# Side-chain edits to a minibinder against a predicted Hyphomicrobiales peroxiredoxin

A phenylalanine stands out among the prolines, aliphatic side chains and scattered charges of the binding site on the target, a predicted peroxiredoxin from Hyphomicrobiales. The binder is a helical protein of 75 residues. All structures here are modeled, and every statement about binding is a prediction drawn from those models, not a measurement.

Target sequence: MHFAISATYGPTDPTRAMLPFIFATSAVQSGDSVTLMLFADAVFTAIEGVGAKLVPVGPPNRYEEIAAHPNVTLMVCKPCVEARGLAASALDKRVKLAGMNEFHAAAKQPDSRVVNF

Starting binder: STLAEQAEARVNRMERRFSPDQLAQQLDAIADVMKAQPPELLPRNAQLFRRLGRHAPPSSRPRVEELAREILRAN

Co-folded model of the target and the binder:
């Protein structure tokens, strides 16, 4: 099964920012594949060094595990990055700059489900 | 302004929930976000980070000042 996960919360809300990564961990541990797309302020989590430093209240930090996982495609909204003045070179090298069309394509895959954070 | 205001509200809540080490780590994450913003924002971000750090315990103040200087010198 495939999960298309959207995320909108960034580092100023580290618990909500981490929840999509917690879901992704459960998915890949169950043998599923994941597209995780960071929209809006969630793009700040993908700045090099930031995601691994978040301190969520309750859940563990799963950023590094998910960003490195072979069954996960970690995407960052390119217009969102541009609107926030972030250089692509400031982002984690493992992320893919993508648009809504790529997220829509992932959500349309056979046996795919959408989860929004 | 929105990033700094959101960060300030979160630091106030973090003092109730976090150890000093956890708070320092979360402040490091916010500083990295501020360093990555456009160069014209870096002086203001450094000032805002110092304001943010006034909510941190005295043991964190040297780290807050170090991070504010790093923000100012970024890019």
């Amino acid at each position: 099964m495939h999960f298309a996960i959207s995320a909108t919360y960034g580092p100023t809300d580290p618990t909500r920012a981490m929840l999509p990564f917690i879901f992704a961990t459960s998915a890949v541990q169950s043998g599923d594949s994941v597209t995780l797309m960071l929209f809006a302020d969630a793009v700040f989590t993908a700045i090099e060094g930031v995601g691994a430093k978040l301190v969520p209240v309750g859940p563990p930090n799963r950023y590094e595990e998910i960003a490195a996982h072979p069954n996960v495609t970690l995407m960052v909204c390119k217009p969102c990055v541009e609107a926030r003045g972030l250089a692509a070179s400031a982002l984690d090298k493992r992320v893919k700059l993508a648009g809504m069309n790529e997220f829509h394509a992932a959500a349309k895959q056979p046996d795919s489900r959408v989860v929004n954070f | 302004s929105t990033l700094a205001e959101q960060a300030e509200a979160r630091v106030n809540r973090m003092e109730r929930r976090f150890s000093p080490d956890q708070l320092a780590q979360q402040l490091d994450a916010i500083a990295d976000v501020m360093k990555a913003q456009p160069p014209e924002l870096l002086p203001r971000n450094a000032q805002l980070f110092r304001r943010l750090g006034r909510h941190a315990p005295p043991s964190s103040r040297p780290r807050v000042e170090e991070l504010a200087r790093e923000i100012l010198r970024a890019n």

Each step edits the running best, initially the starting binder, and is compared with it.

## Step 1: Gln37Met

Gln37Met is computed to be strongly unfavorable. In the loop after binder helix 2, glutamine only grazes target Phe44 and Leu86. Methionine packs against Phe44, and binder Asp28 gains a salt bridge to target Lys53. These apparent improvements do not explain the loss.

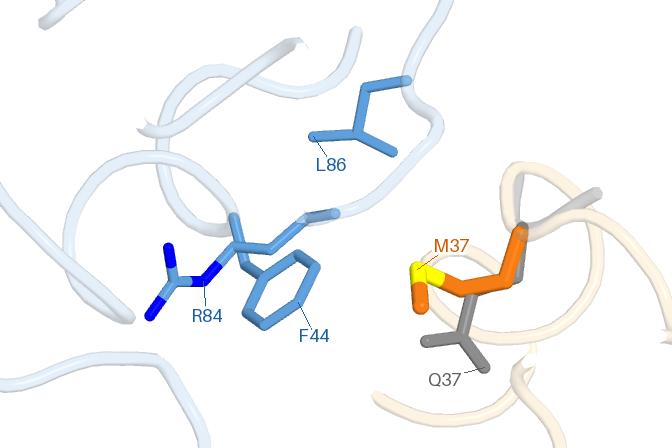
Gln37Met near Phe44, Arg84 and Leu86, with the old side chain gray, the new one orange and target residues blue. Here and below, any dashes link polar atoms that lie close in one sampled model; a bond that most other predictions lack is treated as absent in the text.

## Step 2: Ala36Ile

Ala36Ile gives a much poorer predicted binder. The helix 2 alanine rests against target Ile47, whereas the variant cannot be placed reliably on the target. A larger, branched side chain may not fit where a methyl group already makes contact.

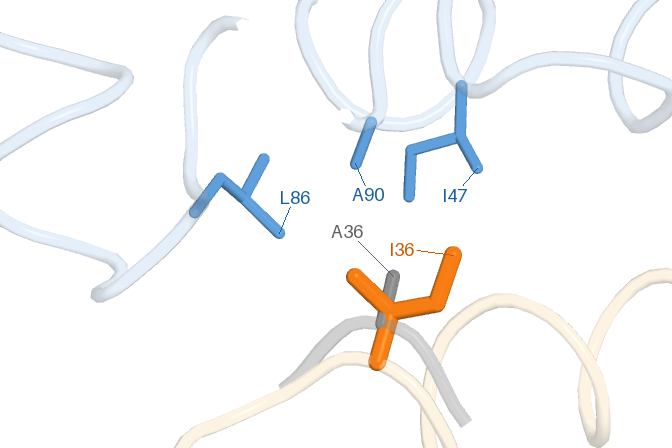
Ala36Ile with target Ile47, Leu86 and Ala90.

## Step 3: Gln6Arg and Arg10Lys

Together, Gln6Arg and Arg10Lys leave predicted binding essentially unchanged. Both lie in helix 1. Position 6 trades packing and a hydrogen bond with target Thr12 for a salt bridge to target Asp41. Lysine keeps the arginine's salt bridge to target Asp13 but loses its hydrogen bond to the Thr12 backbone. Gains and losses may cancel, and neither edit is kept.

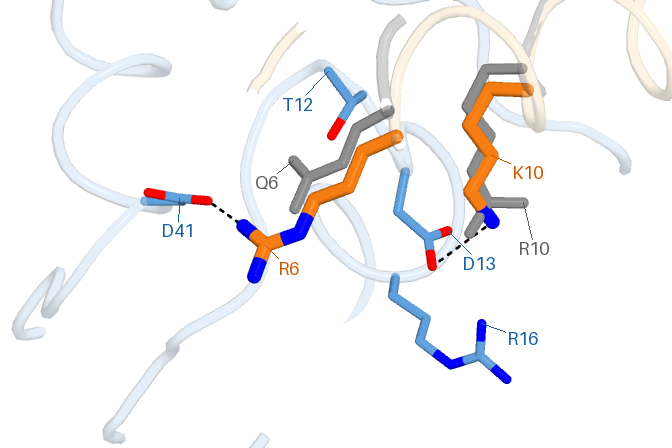
Gln6Arg and Arg10Lys with target Thr12, Asp13, Arg16 and Asp41.

## Step 4: Gln37Leu

Gln37Leu is predicted to impair binding. Like glutamine, leucine only brushes target Phe44 and Leu86, and it also skims Arg84. Binder Gln6 gains a hydrogen bond to target Asp41. Since methionine also fares poorly, this loop position may prefer a polar amide to a hydrophobic group.

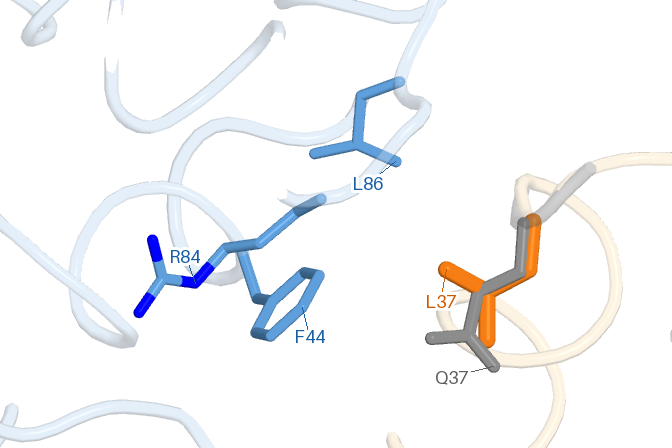
Gln37Leu with target Phe44, Arg84 and Leu86.

## Step 5: Ala29Asp

Ala29Asp brings a large predicted loss. The helix 2 alanine packs against target Lys53, so an acid might seem complementary, yet the variant has no dependable bound arrangement. The spot may be too tight for a carboxylate, which is also costly to remove from water.

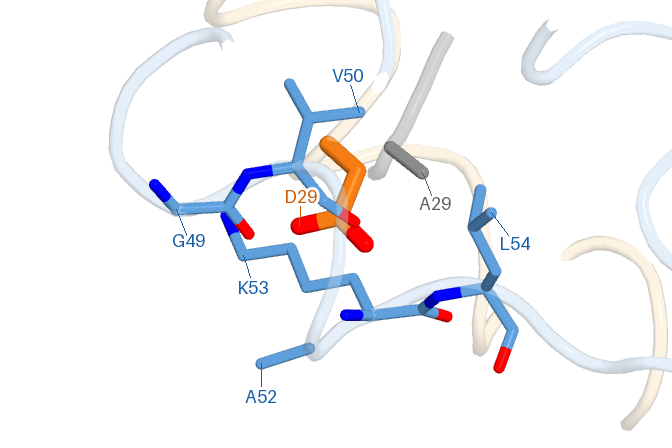
Ala29Asp laid onto the earlier design's pose, with target Gly49, Val50, Ala52, Lys53 and Leu54.

## Step 6: Phe18Leu

Phe18Leu yields a better predicted binder and becomes the running best. In the loop between binder helices 1 and 2, phenylalanine packs against target Val55 and Val57, while leucine retains only Val55. The smaller hydrophobic group may settle more easily, though the contacts alone do not account for the gain.

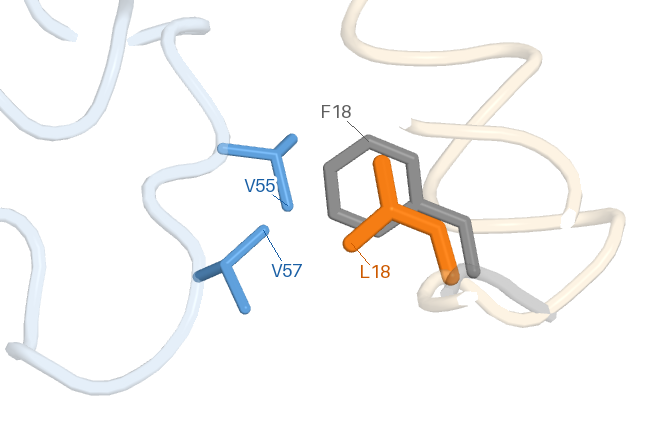
Phe18Leu with target Val55 and Val57.

## Step 7: Ala29Tyr and Val33Phe

Ala29Tyr with Val33Phe is expected to reduce affinity sharply. Before editing, these helix 2 residues fit against the target, Ala29 on Lys53 and Val33 among Pro11, Phe44, Ile47 and Val50. Afterward, no convincing complex emerges. The aromatic rings probably crowd this face, but their separate effects are unknown.

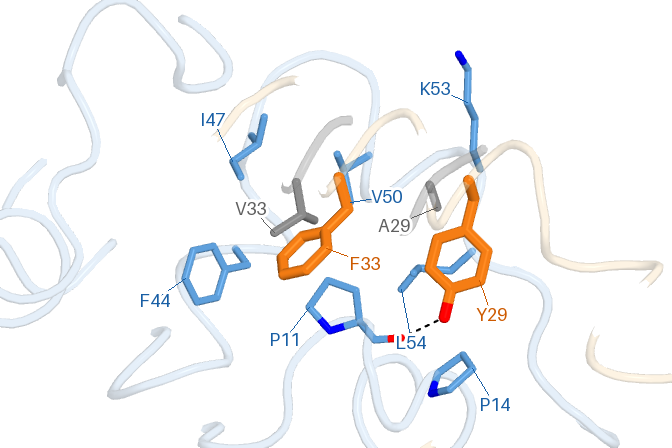
Ala29Tyr and Val33Phe with target Pro11, Pro14, Phe44, Ile47, Val50, Lys53 and Leu54.

## Step 8: Arg17Val and Gln26Asn

Arg17Val and Gln26Asn produce a large predicted gain, and both are carried forward. In helix 1, Arg17 packs against target Val57, whereas valine only grazes Thr12. In helix 2, the shorter Asn26 preserves packing on target Pro14 and Val55 and the hydrogen bond to the Val55 backbone, but gives up the bond to the Pro11 backbone.

The binder also shifts. Its Leu3 now packs against target Arg84 and Gly85, and its Gln6 hydrogen-bonds to the target Ala83 backbone. Binder Arg10 loses its salt bridge to target Asp13 but escapes the like charge of target Arg16. This reseating may underlie the gain, which cannot be assigned to either edit alone.

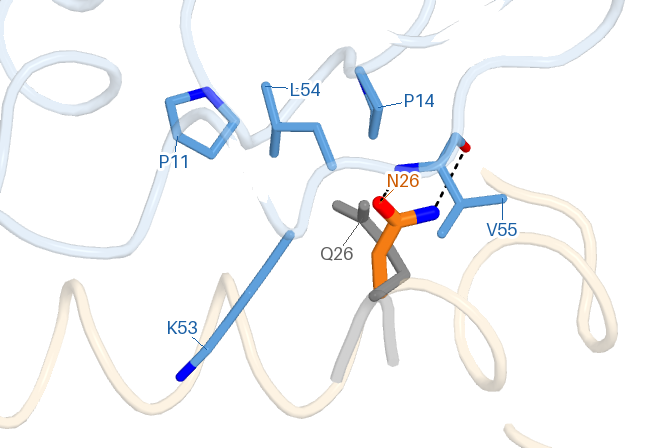
Gln26Asn with target Pro11, Pro14, Lys53, Leu54 and Val55.

## Step 9: Met14Tyr and Val33Glu

Met14Tyr plus Val33Glu is computed to be about neutral. In helix 1, tyrosine adds target Pro11 to methionine's contact with Thr12. Glutamate keeps valine's contacts with target Phe44 and Ile47 but loses Pro11 and Val50. Extra helix 1 packing, including binder Arg13 on target Thr12, may offset placing a charge against a hydrophobic patch. The running best stands.

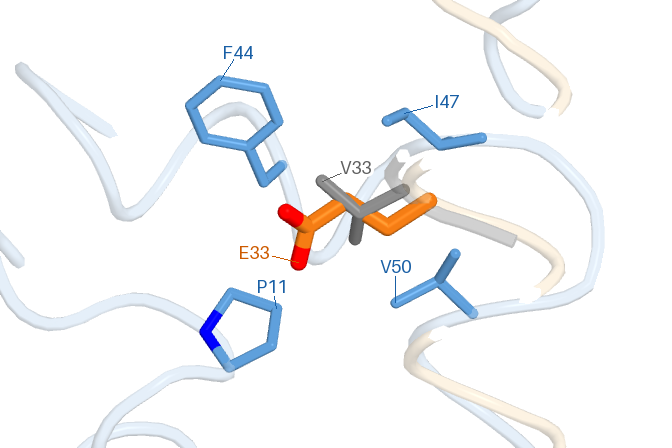
Val33Glu with target Pro11, Phe44, Ile47 and Val50.

## Step 10: Gln25Glu and Asn26Thr

Predicted binding is greatly impaired by Gln25Glu with Asn26Thr. Both forms of helix 2 position 25 pack against target Val55. Threonine keeps the Val55 backbone hydrogen bond and Pro14 contact, but packs on Leu54 in place of Val55. The binder adopts a different pose, perhaps because of the added charge or threonine's branching, so keeping that hydrogen bond appears insufficient.

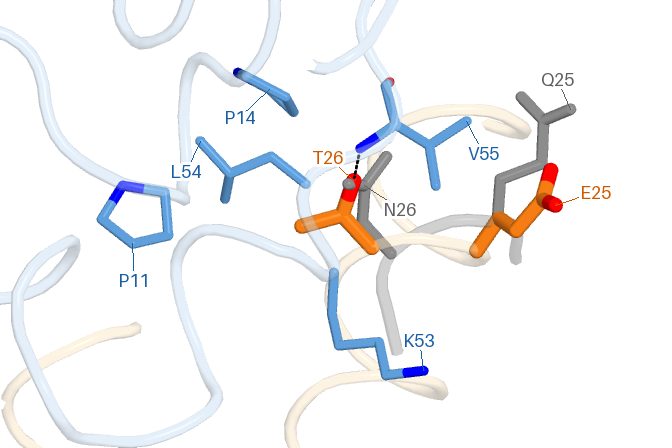
Gln25Glu and Asn26Thr with target Pro11, Pro14, Lys53, Leu54 and Val55.

## Step 11: Gln22Met and Gln25Leu

Gln22Met and Gln25Leu make little predicted difference and are not retained. Early in helix 2, methionine keeps glutamine's contact with target Val57 and adds Pro56, while leucine rests on Val55 as glutamine does. The glutamines' methylene groups may already supply the useful packing.

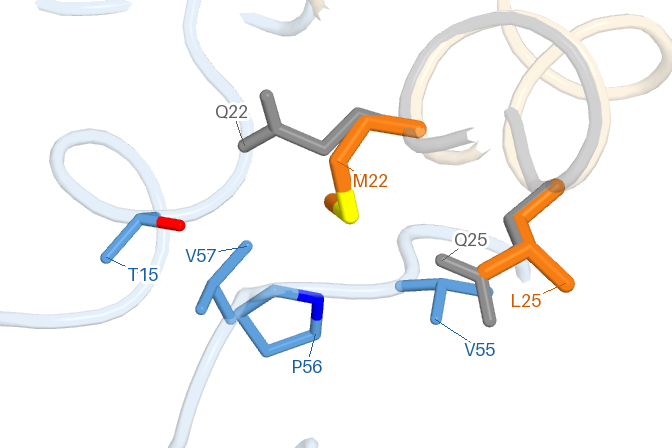
Gln22Met and Gln25Leu with target Thr15, Val55, Pro56 and Val57.

## Step 12: Gln6Arg

Gln6Arg alone has no clear effect on expected affinity. Arginine preserves glutamine's hydrogen bond to the target Ala83 backbone. Its charge lies near target Arg84, while binder Arg10 ceases to, so one repulsion may simply replace another. Gln6 stays.

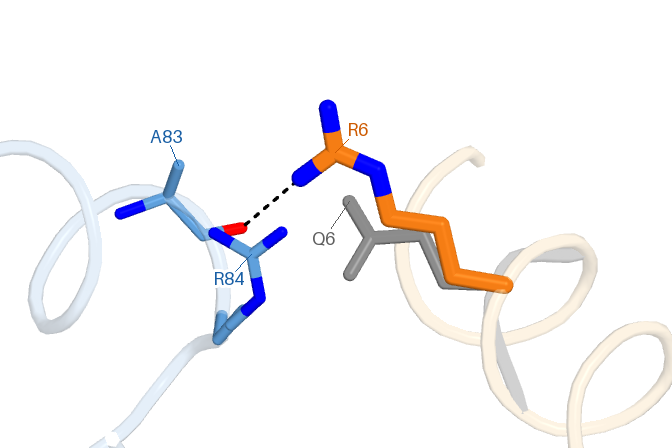
Gln6Arg with target Ala83 and Arg84.

## Step 13: Leu18Gln and Asn26Met

The variant with Leu18Gln and Asn26Met is a far poorer predicted binder. In the running best, Leu18 only skims target Thr12 and Pro14, while Asn26 packs closely and bonds to the Val55 backbone. The variant's placement is uncertain. Methionine's side chain cannot donate that hydrogen bond, a plausible cause, although the polar loop residue may contribute.

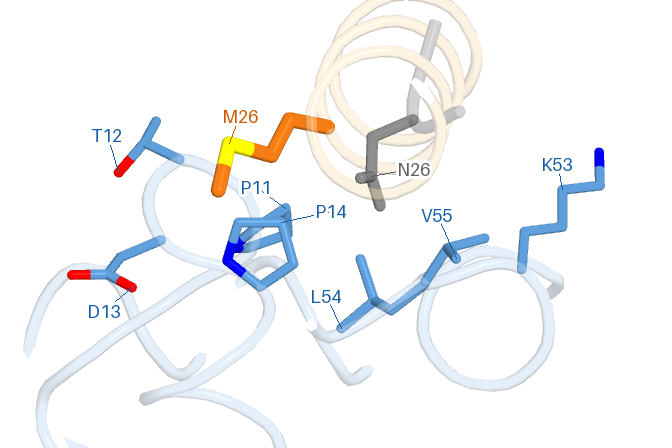
Asn26Met laid onto the earlier design's pose, with target Pro11, Thr12, Asp13, Pro14, Lys53, Leu54 and Val55.

## Step 14: Arg10Lys and Asn26Asp

Arg10Lys combined with Asn26Asp is computed to be highly unfavorable. Binder Arg10 packs against target Thr12 and Phe44, and Asn26 against Pro14 and Val55, but the variant finds no reliable pose. Aspartate resembles asparagine in shape yet lacks its hydrogen-bond donor. It is the likelier cause, although lysine's tolerance in step 3 involves another pose and another accompanying edit.

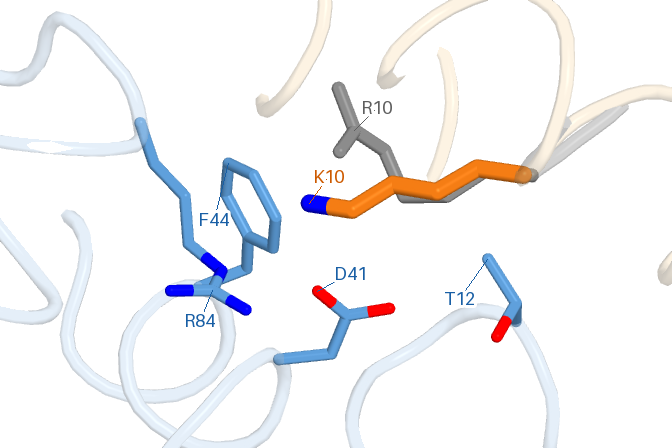
Arg10Lys laid onto the earlier design's pose, with target Thr12, Asp41, Phe44 and Arg84.

## Step 15: Gln6Arg and Leu41Asn

With Gln6Arg and Leu41Asn, predicted binding stays about level. Arginine again maintains the hydrogen bond to the target Ala83 backbone. Binder position 41, in helix 3, makes no persistent target contact as either leucine or asparagine, consistent with the lack of change. Neither edit is adopted.

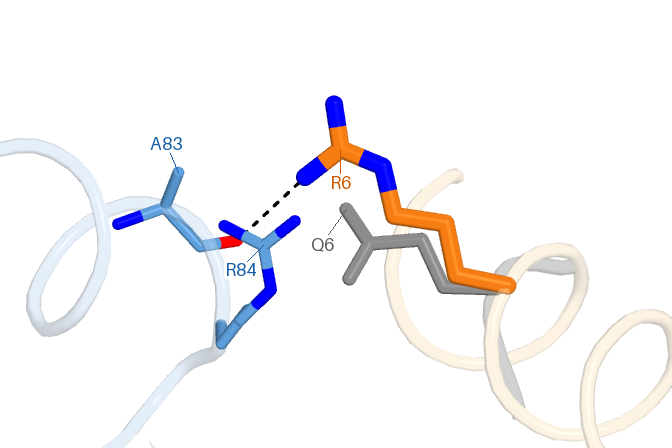
Gln6Arg with target Ala83 and Arg84.

## Step 16: Leu3Asn and Arg10His

Leu3Asn with Arg10His is expected to reduce affinity. Leucine packs against target Arg84 and Gly85, which asparagine merely brushes. Histidine retains arginine's packing on target Thr12 and Phe44 and adds a hydrogen bond to Asp41. However, binder Gln6 and Gln37 lose their bonds to the backbones of target Ala83 and Arg84, respectively. Loosening this end of the interface may outweigh the new bond.

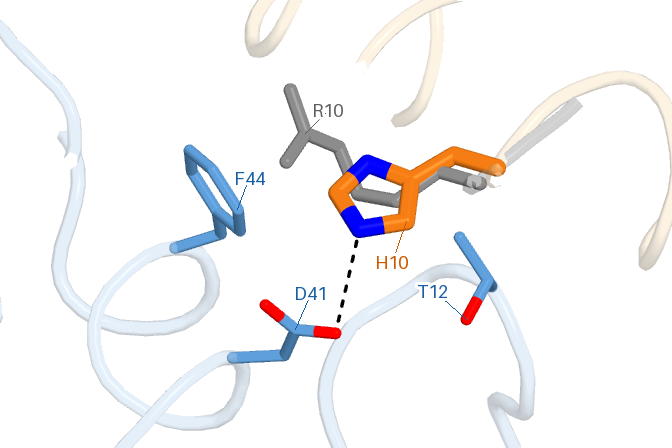
Arg10His with target Thr12, Asp41 and Phe44.

## The final design and what the target favors

The overall best is the step 8 design, which carries Arg17Val, Phe18Leu and Gln26Asn. It is a much better predicted binder than the start, with a confidently modeled interface.

Final binder: STLAEQAEARVNRMERVLSPDQLAQNLDAIADVMKAQPPELLPRNAQLFRRLGRHAPPSSRPRVEELAREILRAN

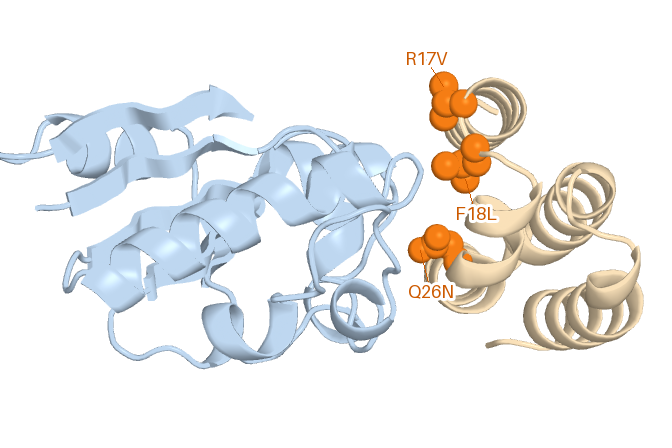
The final complex, with the target pale blue, the binder pale orange and side chains that differ from the start as orange spheres.

The predictions favor a closely fitting helix 2. Binder Ala29 and Ala36 provide small side chains against target Lys53 and Ile47, while Asp32 forms a salt bridge with Lys53. Binder Val33 fills the patch of Pro11, Phe44, Ile47 and Val50, although glutamate is tolerated there alongside Met14Tyr. Position 26 appears to suit a short, neutral amide that bonds to the target Val55 backbone. In the preceding loop, leucine is preferred to phenylalanine at position 18.

Around target Ala83 to Gly85, the models favor hydrophobic packing from binder Leu3 and backbone hydrogen bonds from Gln37 and from either glutamine or arginine at position 6. Binder Arg10 packs against target Thr12 and Phe44, and Arg13 pairs with target Asp41.

The predictions argue against added bulk on the face formed by binder positions 29, 33 and 36, an acid at 29, and methionine or leucine at 37. Every replacement of Asn26 also fares poorly, though always with a second edit. Overall, predicted binding appears to depend more on how the binder seats than on any added contact.